# Reading a minibinder's interface with a phosphoesterase

A phenylalanine on a target loop, surrounded by nonpolar binder side chains, is the landmark of this site. The target is a phosphoesterase from Bacteria candidate phyla, and its partner is a 63-residue minibinder. All structures and binding effects described here are computed predictions, not measurements.

Target sequence: MKIGLISDTHDNLEACQKACEAFFDEDVKIVLHAGDFVAPFIVPVFAKARLKLIAVYGNNDGEKIYLKERFEEAGFELHSGPYELKIGERSICMMHEPRCLESLIKAGTYDLILYGHTHKVDIYEEGTLVINPGEACGYLTGKPTCAVVELDDMSGRIVEL

Starting binder sequence: GLSYSERVDPFLAGFFRLFGREEIERFDVEKMIREYPSYFKNEEDKEIFRRKYEAFYRAYLNQ

Predicted structure:
């Protein structure tokens, strides 16, 4: 089963639509968003693409109650990070600002750690797959990206949008 | 990085392309400015948003 990873969309709806198309091409149904939406207009974009969004707040997501309501109306999830979940047999921790990464890796508790915030792609494995999918918006780097993870073998790759 | 004037274009282009008529007609520029202050850094960005929204909306009406 493949899942999508995305972060730092910053209201770039065109980039979000391109991400949804890339996720469709990969047969992704669940997308984890590591935060910084900022307004909730990405919610209908993902809903119309028939993708389920599970997200954490980023540091620019200031209208927390309004955002929570919009996510819940679409059947999506929005949480304060760090947020722990399971998809299939895989344990996942997702956060916006990377905190305690070395300690989390040493604990060996998670198959995947997802973070955002830095707007920079980061992908490596030290017993745990660690991914920052980069910025979907492309505003700081000029390179809009997301990621796909195959949960069967925990392989991950970056997708350019 | 892109200026706010450049970044608002992908939002508005996406909004008018991806949203339906009822969603667009319900949209209130001043309500967004009031309710989502985290989207705007300053008064200049609000004014850019107002001007660009009007331009995109006029283009939408001519389709």
């Amino acid at each position: 089963m493949k899942i999508g990873l995305i972060s730092d969309t910053h209201d770039n709806l065109e980039a979000c639509q391109k991400a949804c198309e890339a996720f469709f091409d990969e047969d992704v149904k669940i997308v984890l968003h590591a935060g910084d939406f900022v307004a909730p207009f990405i919610v209908p974009v993902f809903a119309k693409a028939r993708l389920k969004l599970i997200a954490v707040y980023g540091n620019n997501d200031g209208e927390k109650i309004y955002l929570k309501e919009r996510f819940e109306e679409a059947g999506f999830e929005l949480h304060s990070g760090p947020y722990e979940l399971k998809i299939g047999e895989r344990s996942i921790c997702m956060m916006h600002e990377p905190r305690c990464l070395e300690s989390l890796i040493k604990a060996g508790t998670y198959d995947l750690i997802l973070y955002g915030h830095t707007h920079k792609v980061d992908i490596y494995e030290e017993g745990t797959l660690v991914i920052n999918p980069g910025e979907a918006c492309g505003y700081l780097t000029g390179k809009p990206t997301c990621a796909v993870v195959e949960l069967d073998d925990m392989s991950g790759r970056i997708v350019e949008l | 990085g892109l200026s706010y004037s450049e970044r608002v274009d992908p939002f508005l282009a996406g909004f008018f392309r991806l949203f339906g008529r009822e969603e667009i007609e319900r949209f209130d520029v001043e309500k967004m400015i009031r309710e989502y202050p985290s989207y705007f850094k300053n008064e200049e960005d609000k004014e850019i948003f107002r001007r660009k929204y009007e331009a995109f909306y006029r283009a939408y009406l001519n389709q």

That phenylalanine is target F41, and binder F11, F15, F19, F27 and M32 all touch it. The binder's first helix runs past target D11, N12, L13, E14 and Q17, while the stretch from binder E35 to S38 meets target E63 and Y66. Each variant is made from the best design so far, called the incumbent, and is compared with it. Mutations always refer to the binder.

## F11P

Binder F11, in the first helix, rests against target D11, L13 and F41. What happens when it becomes proline?

The modelled interface deteriorates sharply, and the binder can no longer be placed reliably. Proline removes the aromatic ring and lacks the backbone NH that a helix uses for hydrogen bonding, so both packing and helix shape may suffer.

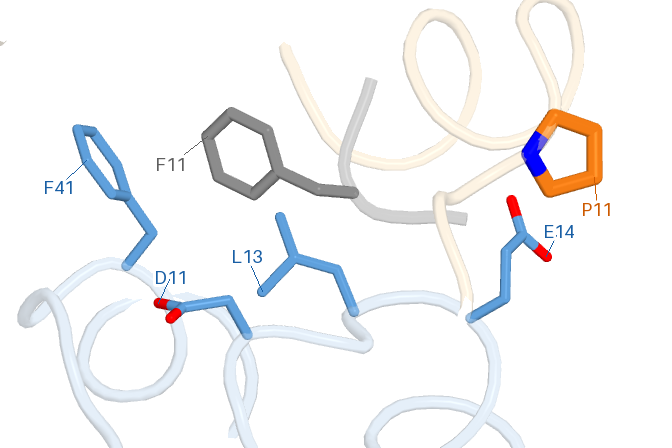
F11P laid onto the earlier design's pose, with the old side chain in gray, the new one in orange and target D11, L13, E14 and F41 in blue. Only one of the repeated predictions is pictured each time, with dashes for its possible hydrogen bonds; a bond that most other predictions lack is treated as absent in the text.

## L18S

Further along that helix, binder L18 touches target Q17 and makes a backbone hydrogen bond to target K48. Can a small, polar serine take over?

This variant is predicted to bind far more weakly, and its position on the target is uncertain. Serine offers the same backbone, so the likely loss is leucine's nonpolar bulk.

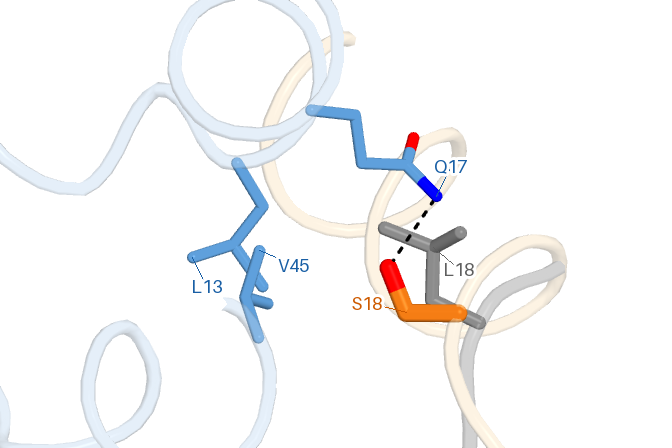
L18S beside target L13, Q17 and V45.

## R17E

Binder R17, also in the first helix, forms a salt bridge with target E14. How does a glutamate fare here?

The mutation is expected to reduce affinity greatly, and no dependable arrangement of the complex emerges. Reversing the charge probably turns an attraction to target E14 into a repulsion.

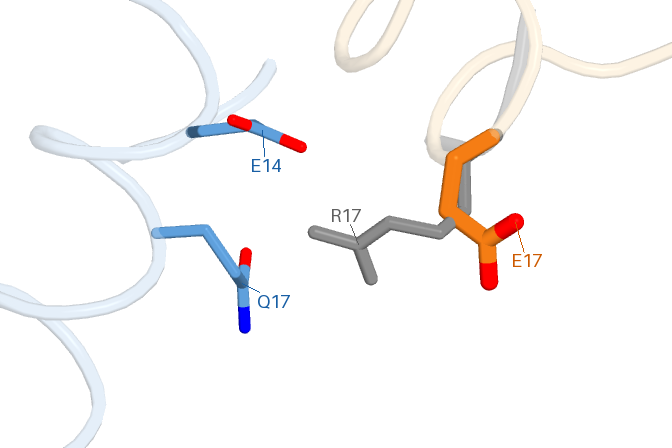
R17E with target E14 and Q17.

## F11L

Leucine is nonpolar and sits comfortably in helices. Can it stand in for the ring of binder F11 against target D11, L13 and F41?

The modelled interaction gets much weaker, with no trustworthy docking. Since a helix-friendly residue fares badly as well as proline, the size and flat face of the ring appear to matter.

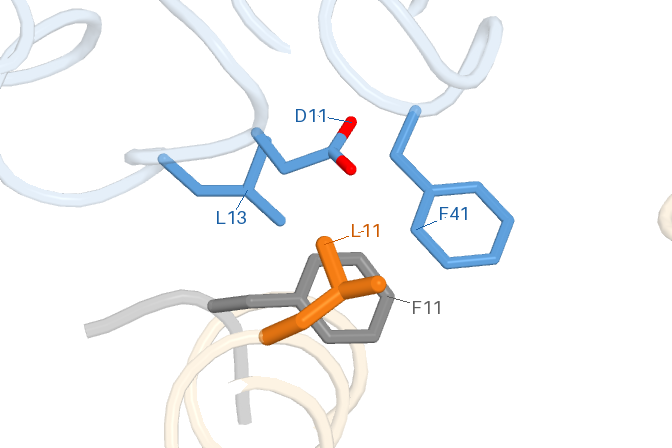
F11L next to target D11, L13 and F41.

## F27P

Binder F27 reaches from a loop to touch target F41. What does proline do in this setting, outside a helix?

The variant is far inferior by the score, and its binding geometry is unresolved. Proline removes an aromatic partner for target F41 and may also force the loop into an unsuitable shape.

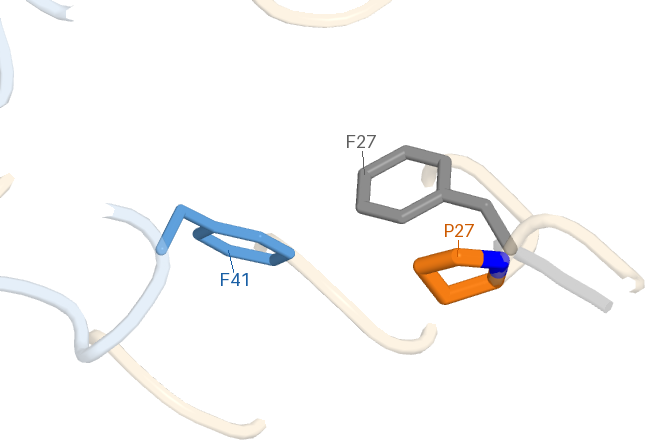
F27P laid onto the earlier design's pose, with target F41.

## F27L

Suppose binder F27 becomes leucine instead. Does an aliphatic side chain serve as well against target F41?

Predicted binding is weaker, though the drop is smaller than with proline. Leucine still touches target F41, which binder Y36 now reaches too, but binder Y36 loses target E63 and binder E35 loses target Y66. Leucine seems to replace the ring only in part, with nearby contacts shifting in response.

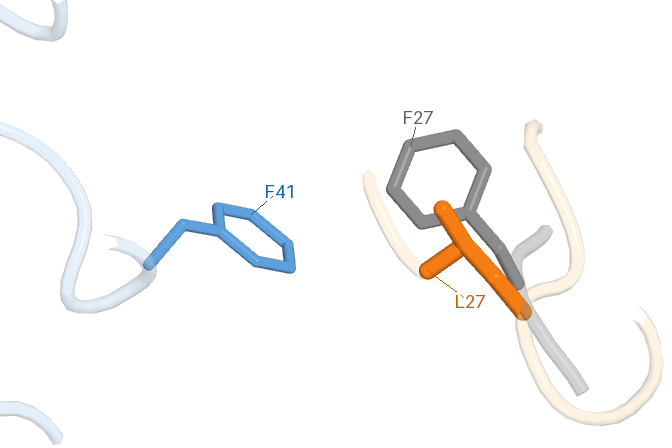
F27L beside target F41.

## A13K

Binder A13, in the first helix, lies against target E14. What comes of putting a positively charged lysine next to that acid?

The modelled interface deteriorates. Lysine touches target E14 but forms no salt bridge with it. Its long chain may be poorly placed for so close a partner, and it adds positive charge one helical turn from binder R17.

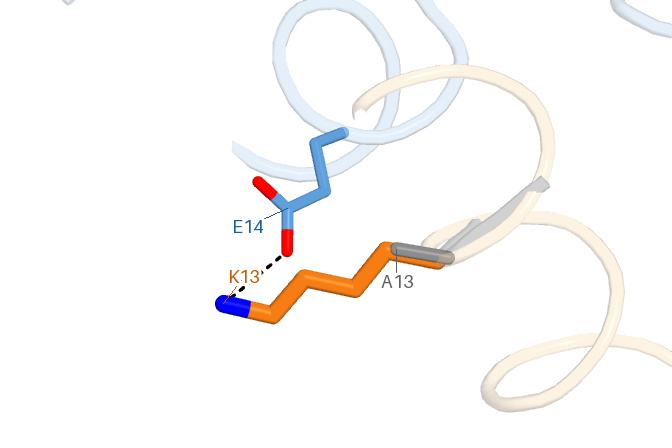
A13K with target E14.

## A13S

Serine adds just a hydroxyl to the alanine at binder position 13. How does that affect the contact with target E14?

The modelled interaction gets stronger, and the A13S variant becomes the incumbent. Serine forms a hydrogen bond to target E14. Its short side chain probably puts a donor at a suitable distance, which neither alanine nor lysine manages.

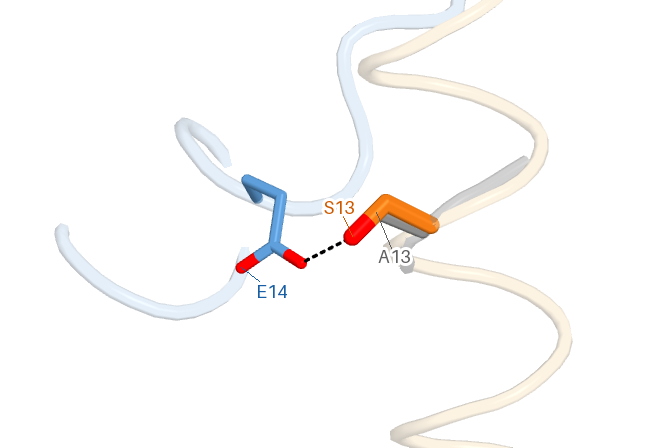
A13S with target E14.

## G20S

Binder G20, in the loop after the first helix, only grazes target K48. Does giving it a serine side chain make a difference?

The mutation is expected to enhance affinity, so G20S joins A13S in the incumbent. The serine makes no lasting contact with the target, which leaves the gain unexplained by contacts. One possibility is that replacing flexible glycine steadies the loop.

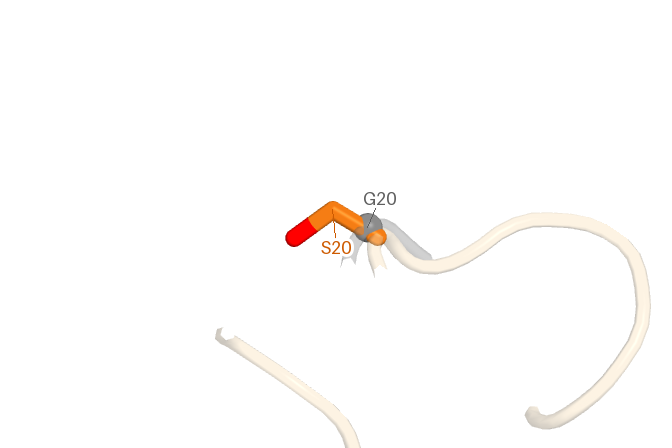
G20S, with no target residue close enough to be drawn.

## L18E

In this incumbent, binder L18 nestles against target L13 and Q17. What follows if it becomes glutamate?

The variant is predicted to bind much more weakly, and no reliable placement is found. A charge is probably costly beside nonpolar target L13, and glutamate, like serine, gives up leucine's hydrophobic surface.

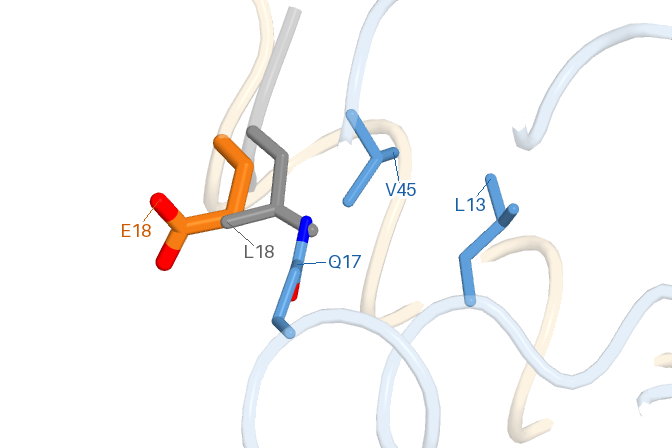
L18E among target L13, Q17 and V45.

## D45R

Binder D45 sits in the fourth helix and has no persistent contact with the target. Does switching it to arginine matter?

By the score, the result is far inferior. Arginine makes no persistent contact either. Elsewhere, binder Y39 gains a contact with target V38, but binder L2 loses its backbone hydrogen bond with target Y139, and binder P10 and S13 lose their packing against target N12 and E14, respectively. No direct contact explains this, though the charge reversal may disturb the binder's own fold.

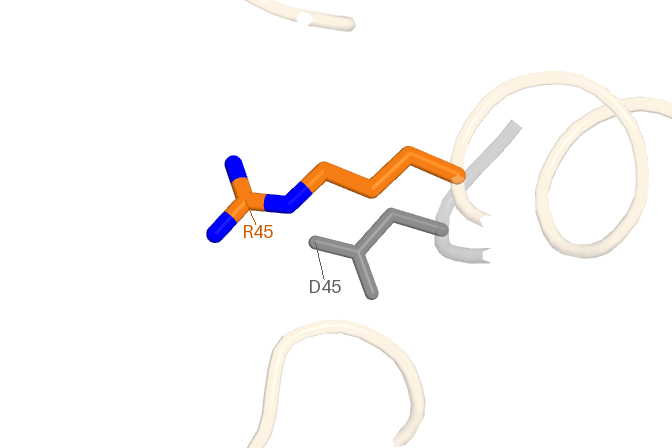
D45R, with no target residue near enough to be shown.

## Y36R

The ring of binder Y36 extends from a loop to lie among target A39, P40, E63 and Y66. How does arginine suit this partly acidic, partly nonpolar patch?

The modelled interface deteriorates badly. Arginine keeps only the contact with target Y66, while binder E35 and P37 part from target Y66 and E63, respectively. Binder L18 gains a backbone hydrogen bond to target K48 and binder Y39 reaches target A39, but these do not compensate. The patch seems to need a broad ring more than a complementary charge.

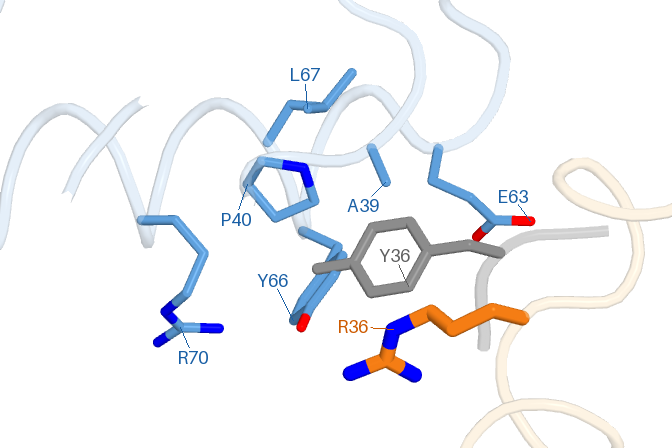
Y36R with target A39, P40, E63, Y66, L67 and R70.

## R7D

Early in the first helix, binder R7 leans on target Y139 and makes a backbone hydrogen bond to it. What does a short, acidic aspartate do there?

It is expected to reduce affinity severely. Aspartate has no stable target contact, and the backbone hydrogen bonds from binder L2 to target Y139 and from binder G14 to target E14 disappear. Arginine's long side chain probably helps hold this end of the binder against the tyrosine.

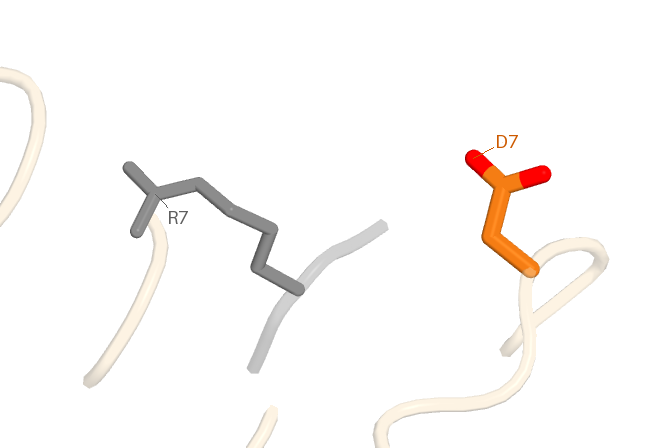
R7D, with the old binder laid onto the new pose and no target residue close enough to be drawn.

## L18M

Methionine is nonpolar like leucine, but longer and unbranched. How does it compare with binder L18 against target L13 and Q17?

The modelled interaction becomes far weaker. Methionine keeps target Q17 but trades target L13 for V45, and binder L2 and G14 lose their backbone hydrogen bonds to target Y139 and E14, respectively. Taken with serine and glutamate, this suggests that the position needs leucine's shape as well as its hydrophobicity.

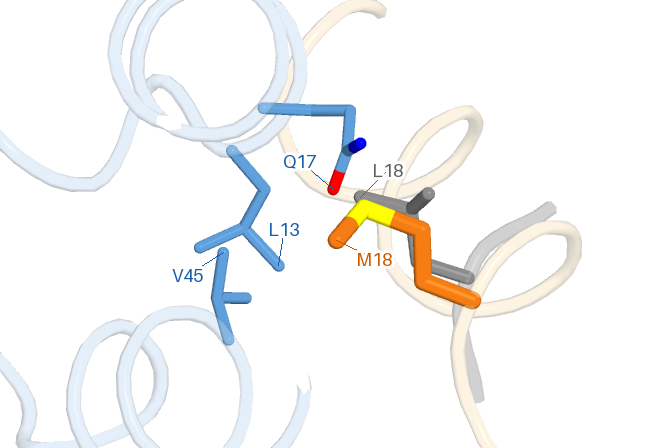
L18M alongside target L13, Q17 and V45.

## F11K

Binder F11 touches acidic target D11 as well as target L13 and F41. What if lysine takes its place?

Much weaker binding is predicted, and the model cannot settle where the binder sits. Any attraction to target D11 is probably outweighed by burying a charge and, as with proline and leucine, losing the ring.

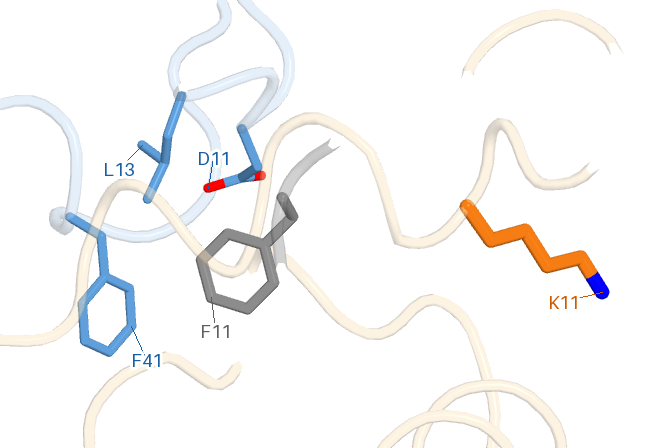
F11K laid onto the earlier design's pose, with target D11, L13 and F41.

## E23V

In the second helix, binder E23 forms a salt bridge with target K48. What is the effect of an uncharged valine?

The modelled interface deteriorates steeply, leaving the binder's placement in doubt. Loss of the charge pair is the likely cause, and valine's modest tendency to form helices may add to it.

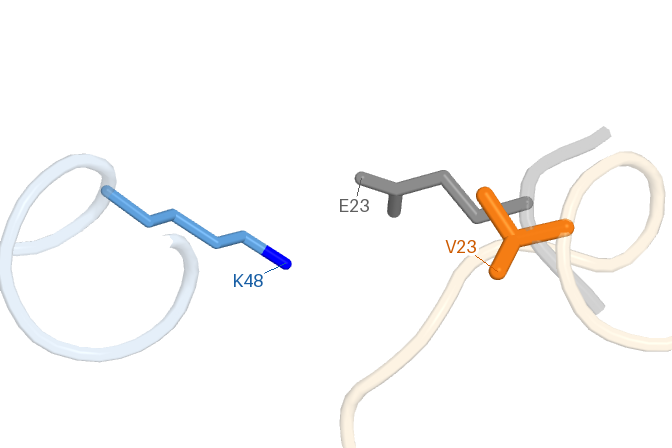
E23V with target K48.

## E35D

Binder E35, in the third helix, lies against target Y66. Does shortening it to aspartate change anything?

Predicted affinity is essentially unchanged, and the incumbent keeps its glutamate. Aspartate still touches target Y66, so the exact length of this acid seems to matter little.

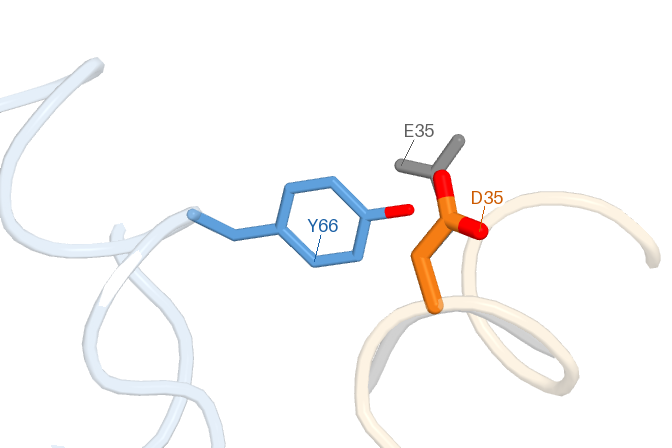
E35D beside target Y66.

## P10I

In the incumbent, binder P10 sits in the first helix and touches target N12 and Y139. How does a branched, nonpolar isoleucine do in its place?

The modelled interface improves, and P10I is carried forward. Isoleucine touches the same target residues, and binder L18 gains a backbone hydrogen bond to target K48. Binder R7 and G14 lose their backbone hydrogen bonds to target Y139 and E14, respectively, and binder S13 loses its packing against target E14 while keeping its hydrogen bond. These mixed changes offer no clear explanation, but isoleucine may fill the space better or let the helix form more regularly.

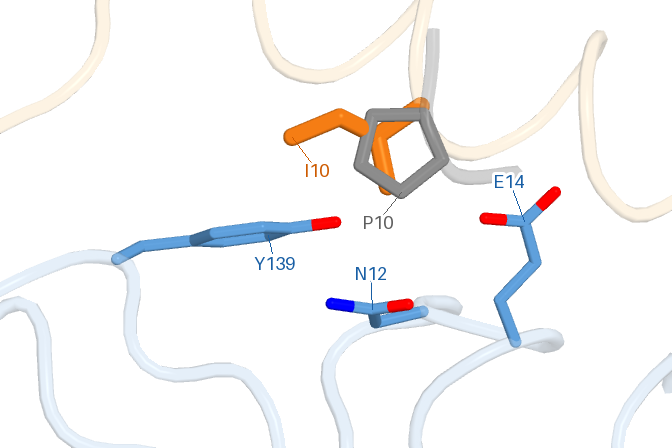
P10I with target N12, E14 and Y139.

## What the predictions favor at this site

The best design overall carries P10I, A13S and G20S. It is predicted to bind far more tightly than the starting design, and its interface is modelled with confidence.

Final binder sequence: GLSYSERVDIFLSGFFRLFSREEIERFDVEKMIREYPSYFKNEEDKEIFRRKYEAFYRAYLNQ

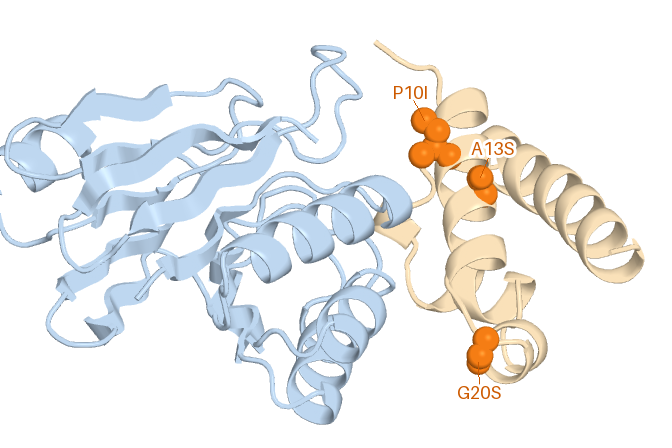
The whole final complex, with the target in pale blue, the binder in pale orange and the side chains changed by P10I, A13S and G20S as orange spheres.

The predictions favor a nonpolar, largely aromatic cluster around target F41. Phenylalanine is preferred over every replacement tried at binder positions 11 and 27, while binder F15, F19 and M32 complete the cluster but remain untested. Nearby, the models favor leucine at binder position 18 against target L13 and Q17, and tyrosine at binder position 36 against target A39, P40, E63, Y66 and L67.

Around that core, they favor well-placed polar partners: binder R17 and a short hydrogen-bond donor at binder position 13 for target E14, and binder E23 for target K48. Target Y139 is best served by the backbone of binder L2, the long side chain of binder R7 and isoleucine at binder position 10. Either acid suits binder position 35. Binder S20 and D45 are preferred despite having no lasting target contact, so positions off the interface also deserve care.

The predictions argue against proline or leucine in place of the tested phenylalanines, charges at binder positions 11, 18 and 36, and lysine at binder position 13. They also disfavor reversing the charge of binder R7, R17 or D45, or removing that of binder E23. Even a swap as mild as L18M is predicted to be costly, so the favored binder matches this site in shape as well as in chemistry.